# Side-chain choices in a minibinder against DinB

The target is the damage-inducible protein DinB from Sphingobacteriaceae, or possibly one domain of it.

Target sequence: MMKMSAYFIKLFGYDKATNLKLIELLKIAKECDEAIGLMAHLLVAQQIWLKRCKGENTVGGSLWPDWDIMEMEAIVLRNNTDWVNFLNTLNEQDFVKSVSYKNSRGTAFANRLEDVLAHVINHGTHHRAQIGQHLKLCGHNLPSTDYIFYIREQDA

The binder is a helical miniprotein of 86 residues.

Starting design: SRELRRIFLRVANVARRVLDDLDEADRTYDALEGVYIASAAEPRPDPERLFRELEAVMDGAARRIMASSGDAPLVARLREQVRRAR

Folding the sequences together gives this model.
């Protein structure tokens, strides 16, 4: 039986690999600042959610940081390292416990950790689809980002 | 077209600058993008209708912020900057 932490580490591996694939295309894309901005938003949202899981304050800072595309590979790698480190601190019972946090307006929420983790993965996939649409509008062919293709490559 | 893209970007940049809550930022950007893509896919796009639909999305965001937190200064800033983006 795979532990929940091992399962989510696998999903964050997919997130990392797919973000890196799109970043390589974004480095050569012309006049596609919208897609670059969405990648930055995707990555900062990962940082915000990790802070929320750790009970840390997330107030302040841009939701749309003006990061250089040439810096984003390092950010992807650091985000993945930080998430993997966090996930490795968890016991199986932690995944059904609530994460409590407040938004920028002070409104309080509580969500099961497993649902937060699933949300972070799904949020990444959502924004990668948006990035793909803007890349297509900017005249670029999209690489495959399907999860099952990533899994097939890992098993080969 | 370039005109539709400029209209979309002017309003989307207001959302990026003003909205400070992650959930509202995502919800509003997604709605703005959906309106833009639908408009760009029409045989005869209408830039004036695009702006009106983008404005309606932003008005929806303003109403949600007011209902959930009562942050009148944020709502006023949002509405003012949308007005300037026309």

The site on DinB is mostly helical. It includes a histidine cluster (H41, H123, H126, H127), a neighboring stretch of helix (Q130, Q133, H134, L137), the acidic E34, and the nonpolar L38, A45 and W49. Target loops supply L63, W64, S104 and R105.

All structures and outcomes here come from computational prediction, and binding has not been measured. Each variant is built on and compared with the baseline, the best design so far, which at first is the starting design. Substitutions always refer to the binder.

1. R5L and D26N each remove a charge. R5, in helix 1, forms a salt bridge with target E34, while D26, in helix 2, hydrogen-bonds to target H41, H123 and H127. The variant ranks far lower. L5 makes no stable contact, whereas N26 still bonds to the same histidines. The lost salt bridge may matter, or the histidines may prefer a carboxylate to a neutral amide; the pairing cannot separate these explanations.

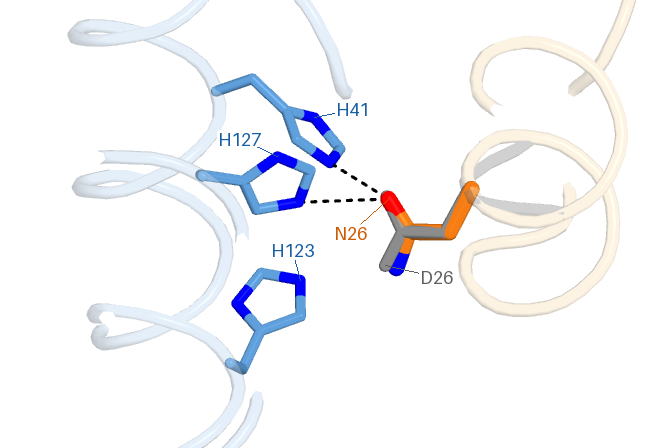
D26N beside target H41, H123 and H127, with the old side chain in gray, the new one in orange and target residues in blue. Only one of the repeated predictions is pictured each time, with dashes for its possible hydrogen bonds; the text goes by what most predictions agree on, which may be fewer bonds.

2. D20K changes a loop residue that hydrogen-bonds to target S104 and pairs with target R105, and Y29Q replaces a helix 2 ring lying against target L38 and W64. The ranking is essentially unchanged, so the baseline stays. K20 keeps only the backbone bond to S104. Q29 still meets W64 and hydrogen-bonds to target E34. Elsewhere, binder A40 reaches target L137, while binder E33 loses its bond to target Q130 and sits near the like charge of E34. Gains and losses may roughly cancel.

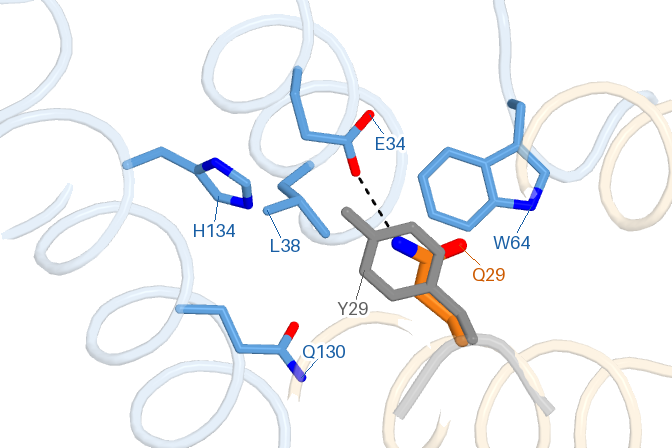
Y29Q with target E34, L38, W64, Q130 and H134.

3. R16L alters a helix 1 residue resting on target W64, and D26H replaces the aspartate bonded to the target histidines. This pair is strongly disfavored by the calculation. No reliable placement of the binder emerges, so the new contacts cannot be described. A bulky, largely neutral imidazole may fit poorly among histidines, though R16L could also contribute.

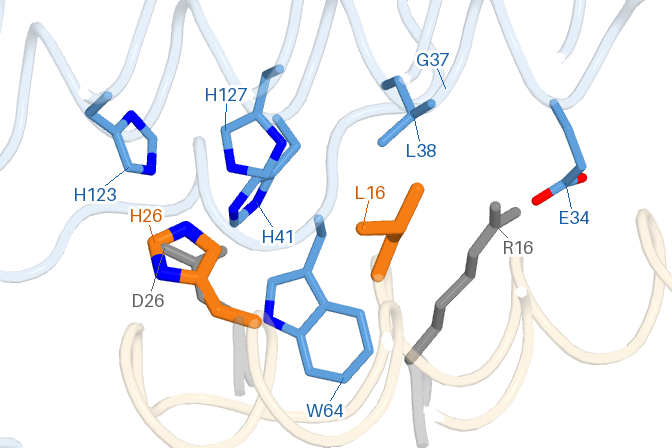
D26H and R16L with target E34, G37, L38, H41, W64, H123 and H127.

4. R16Y and D20S act on the arginine against target W64 and the aspartate that engages target S104 and R105. The result ranks far below the baseline. Y16 still lies on W64 and S20 keeps the bonds to S104, but R105 loses its salt bridges to both position 20 and binder D71. Since variant 2 tolerates losing the first of these, the tyrosine or the additional loss at D71 seems the likelier cause.

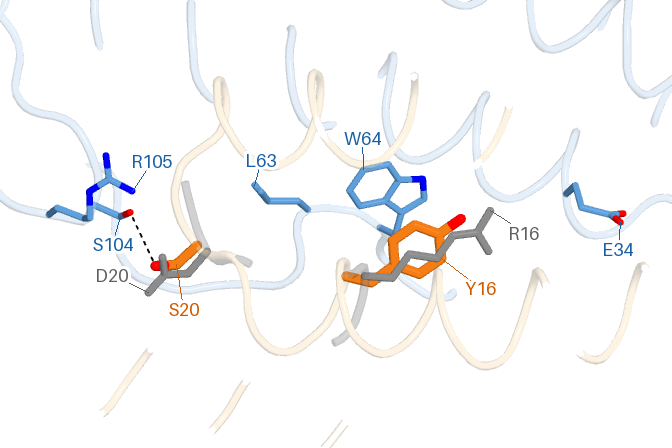
D20S and R16Y with target E34, L63, W64, S104 and R105.

5. E33Q and I37P both fall in helix 2, where E33 hydrogen-bonds to target Q130 and H134 and I37 grazes target Q133. The variant ranks lower. Q33 leans on Q130 without those hydrogen bonds, and P37 has no lasting contact. Proline lacks the backbone NH that a helix relies on, so local distortion may add to the cost of the missing bonds, or even cause their loss.

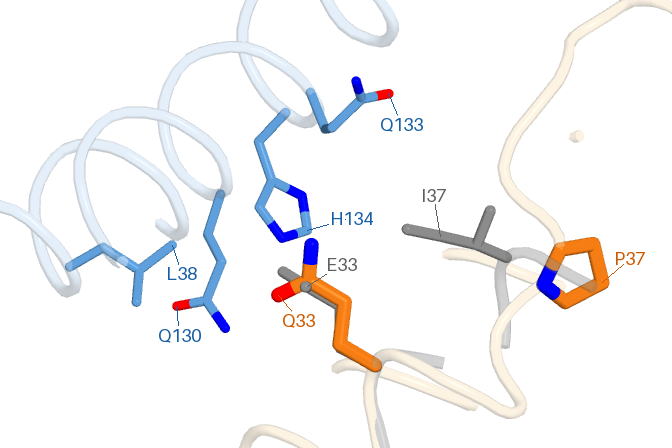
E33Q and I37P with target L38, Q130, Q133 and H134.

6. D26L puts a hydrocarbon in place of the aspartate at the target histidines, and S69Q lengthens a helix 3 residue that touches target R105. The calculation disfavors the combination by a wide margin and gives no dependable binding arrangement. A leucine side chain cannot hydrogen-bond to histidine, which is a plausible cause, although S69Q is not tested separately.

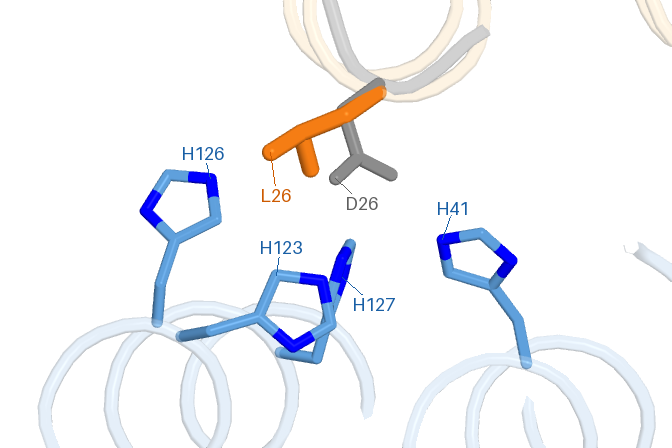
D26L with target H41, H123, H126 and H127.

7. I37L and A40L lie about a turn apart on helix 2. I37 only brushes target Q133, and A40 has no consistent partner. This variant ranks higher and becomes the baseline, carrying both leucines forward. L40 rests against target L137, while L37 lightly touches Q133 and L137. The longer side chain at 40 probably covers nonpolar surface that alanine leaves open, but either substitution may contribute.

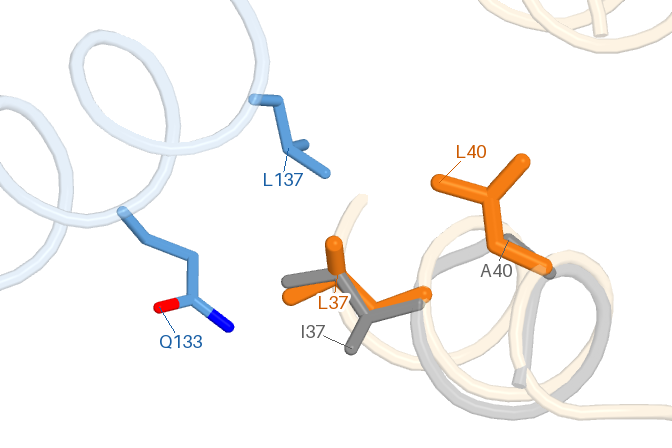
I37L and A40L with target Q133 and L137.

8. R16K keeps a positive charge on the residue lying against target W64, and E33F replaces the glutamate bonded to target Q130 and H134. The pair is favored by the calculation, and both substitutions join the baseline. K16 stays on W64 and adds a salt bridge to target E34. F33 lies across target Q130, Q133 and H134, and binder Y29 now also meets Q130. Polar side chains offer flat faces and methylene groups, so a ring may suit this patch better than a charge; the new salt bridge may help too.

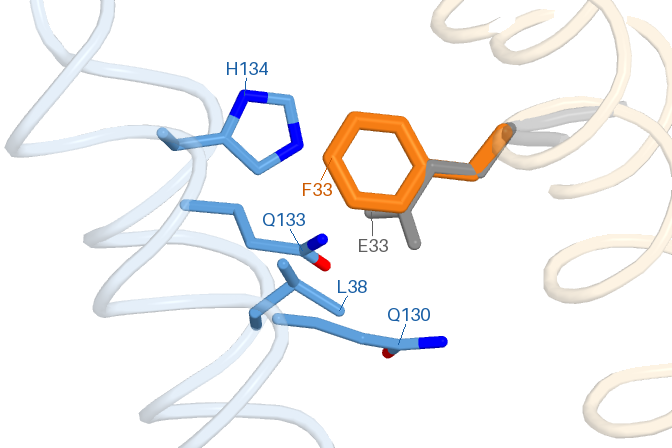
E33F with target L38, Q130, Q133 and H134.

9. N13D in helix 1 and D59S in helix 3 change residues with no regular target partner. The variant ranks level with the baseline and is not kept. Neither new residue engages DinB, which probably explains why moving a negative charge between these positions matters so little.

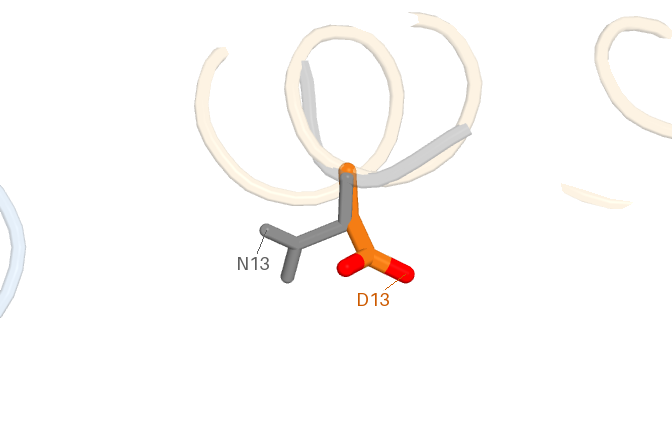
N13D, with no target residue near enough to draw.

10. R6E reverses a charge in helix 1, and V35I adds a carbon to a side chain in helix 2. Neither original residue is in steady contact with DinB. The calculation shows no clear preference, and the baseline stands. E6 and I35 also stay off the interface, where the binder apparently accommodates them.

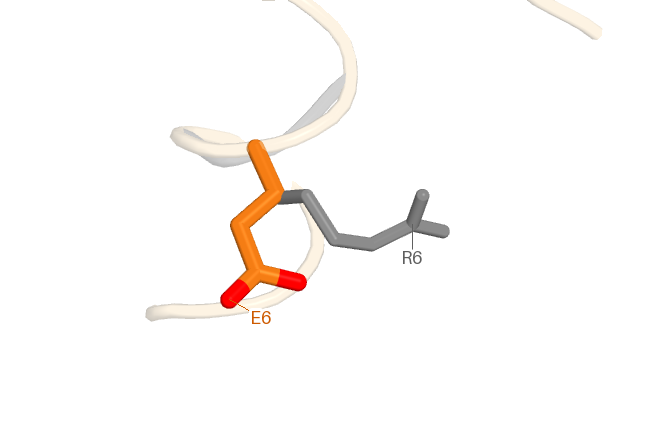
R6E, with no target residue within drawing range.

11. D26F places a ring where aspartate bonds to the target histidines, and L40I changes the branching of the residue against target L137. The design ranks lower. I40 retains its contact, while F26 presses against target H123, H126 and H127 without the hydrogen bonds. Packing appears to be a poor replacement for polar bonding here, in line with the other variants at 26, though a cost from I40 cannot be excluded.

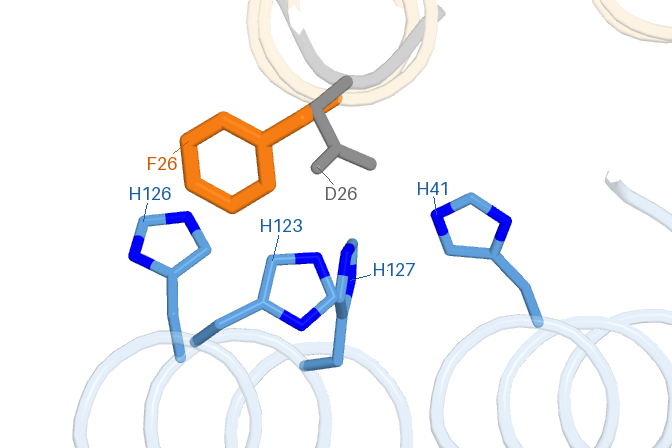
D26F with target H41, H123, H126 and H127.

12. L9S shortens a helix 1 residue lying against target E34, and F33L replaces the ring spanning target Q130, Q133 and H134. The ranking hardly moves, and neither substitution is kept. S9 only skims E34, L33 rests on Q130 alone, and binder R5 gains a salt bridge to target E31. A smaller nonpolar residue may be enough at 33, or the new bridge may offset the lost packing.

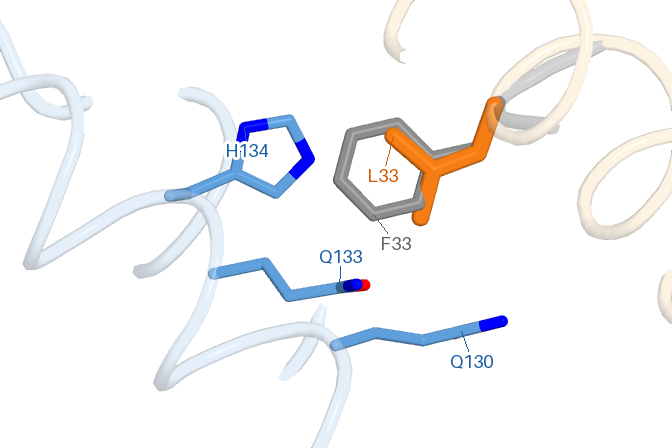
F33L with target Q130, Q133 and H134.

13. L22Y enlarges a helix 2 residue seated on target A45 and W49, while F33E returns the ring over target Q130, Q133 and H134 to glutamate. The variant is disfavored by the calculation. Y22 keeps leucine's partners, reaches target L63, and hydrogen-bonds to target W49, H119 and H123; E33 recovers its earlier bonds. However, binder D21 stops packing against target N103, and binder Y29 loses a hydrogen bond to H134. Tyrosine may shift the binder despite its added contacts, or losing the ring at 33 may account for the drop.

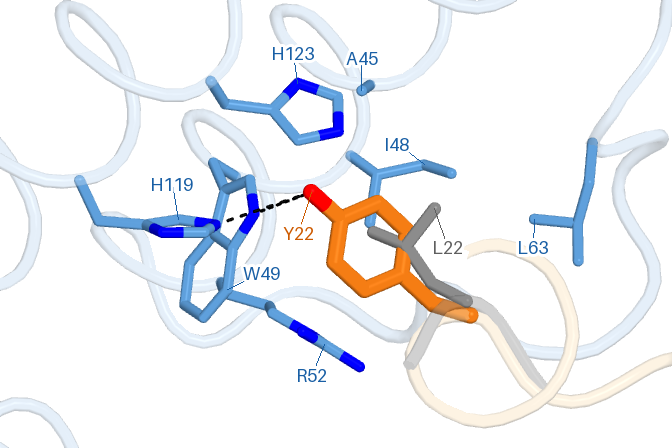
L22Y with target A45, I48, W49, R52, L63, H119 and H123.

14. F33R swaps the ring on target Q130, Q133 and H134 for a cation, and D71P replaces a loop aspartate paired with target R105. Together they rank lower than the baseline. R33 touches Q130 and hydrogen-bonds to Q133 and H134, but P71 makes no stable contact. Binder Y29 loses its contacts with Q130 and H134, and binder D30 no longer packs against target H126. Arginine may disturb its neighbors, and the missing salt bridge may also be costly.

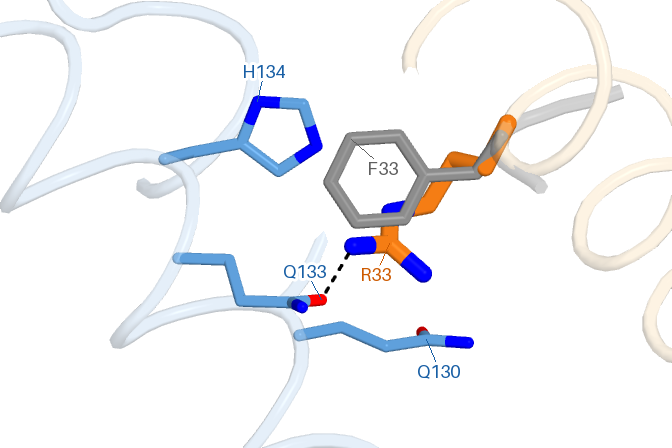
F33R with target Q130, Q133 and H134.

15. L9S is now paired with L19I. L9 lies against target E34, and L19, in a loop, just reaches target L63. The variant ranks about the same, leaving the baseline in place. S9 and I19 touch those partners only lightly, while binder R5 pairs with target E31 and binder L22 gains contact with L63. Taken with variant 12, this suggests that leucine at 9 is dispensable, perhaps because R5 compensates.

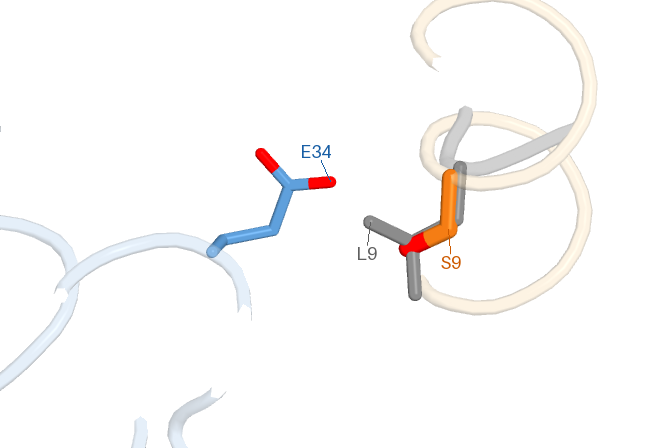
L9S with target E34.

16. R17E reverses a charge in helix 1, and A67R adds one in helix 3, both at positions without a steady target partner. The pair is neither favored nor disfavored and is not carried forward. The new side chains also make no lasting contact, so their charges presumably have little influence on the interface.

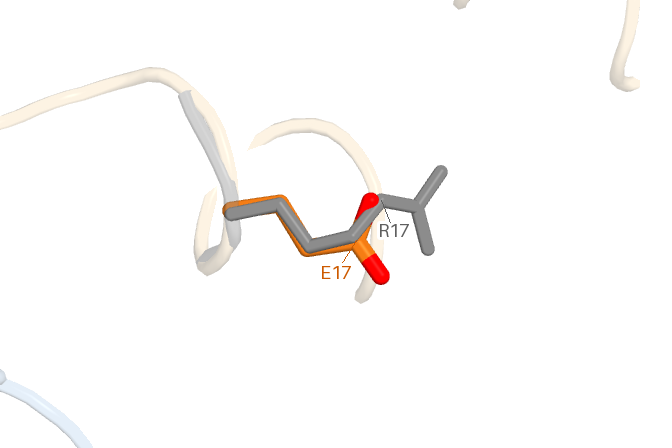
R17E, with no target residue close enough to show.

17. R5Q neutralizes an arginine that lightly touches target E31, and K16R restores arginine where lysine meets target E34 and W64. This variant ranks lower. Q5 has no stable contact, while R16 keeps both the salt bridge and the packing. The contacts do not readily explain the decline. Losing positive charge near the acidic E31 and E34 is one possibility, consistent with variant 1, and a better fit for lysine is another.

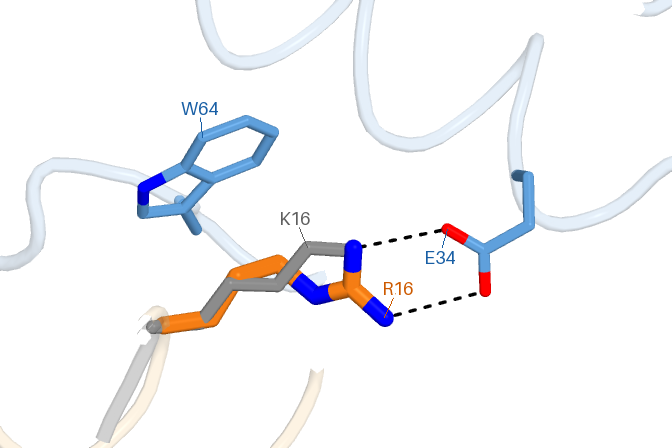
K16R with target E34 and W64.

The best design overall is variant 8, which carries R16K, E33F, I37L and A40L. It ranks far higher than the starting design, and its interface is predicted with confidence.

Final design: SRELRRIFLRVANVAKRVLDDLDEADRTYDALFGVYLASLAEPRPDPERLFRELEAVMDGAARRIMASSGDAPLVARLREQVRRAR

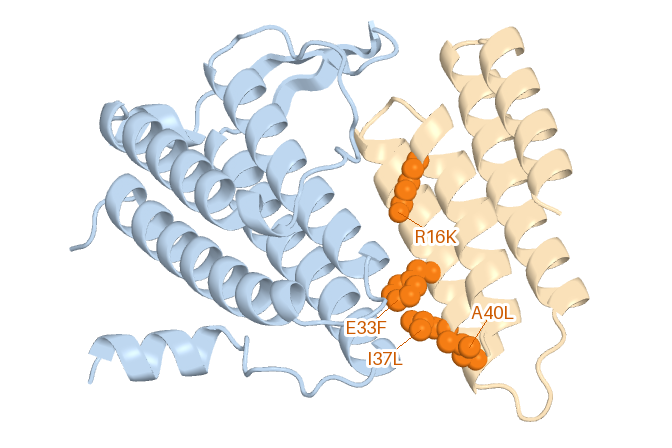
The whole final complex, with the target in pale blue, the binder in pale orange and the side chains that differ from the start as orange spheres.

Against this target, the predictions favor a binder whose helix 2 combines a polar center with nonpolar flanks. At the center, binder D26 hydrogen-bonds to target H41, H123 and H127, supported by binder D30 at target H126 and Q130. On one flank, leucine at 22 covers target A45 and W49. On the other, phenylalanine at 33 covers target Q130, Q133 and H134, with leucine apparently tolerated in its place, and leucines at 37 and 40 face target L137. Around this helix, the favored design places lysine at 16 and tyrosine at 29 against target E34 and W64, and loop aspartates at 20, 21 and 71 along target N103 to R105. Binder positions 9, 20 and 29 seem to allow some variation, and the substitutions tested away from the interface make little difference.

Because the substitutions come in pairs, preferences at single positions remain inferences. The most consistent is to keep aspartate at 26, since every variant replacing it ranks lower. With less certainty, the predictions also favor keeping R5 and D71 in the binder and avoiding tyrosine at 16 or 22, a charged side chain at 33, and proline within helix 2.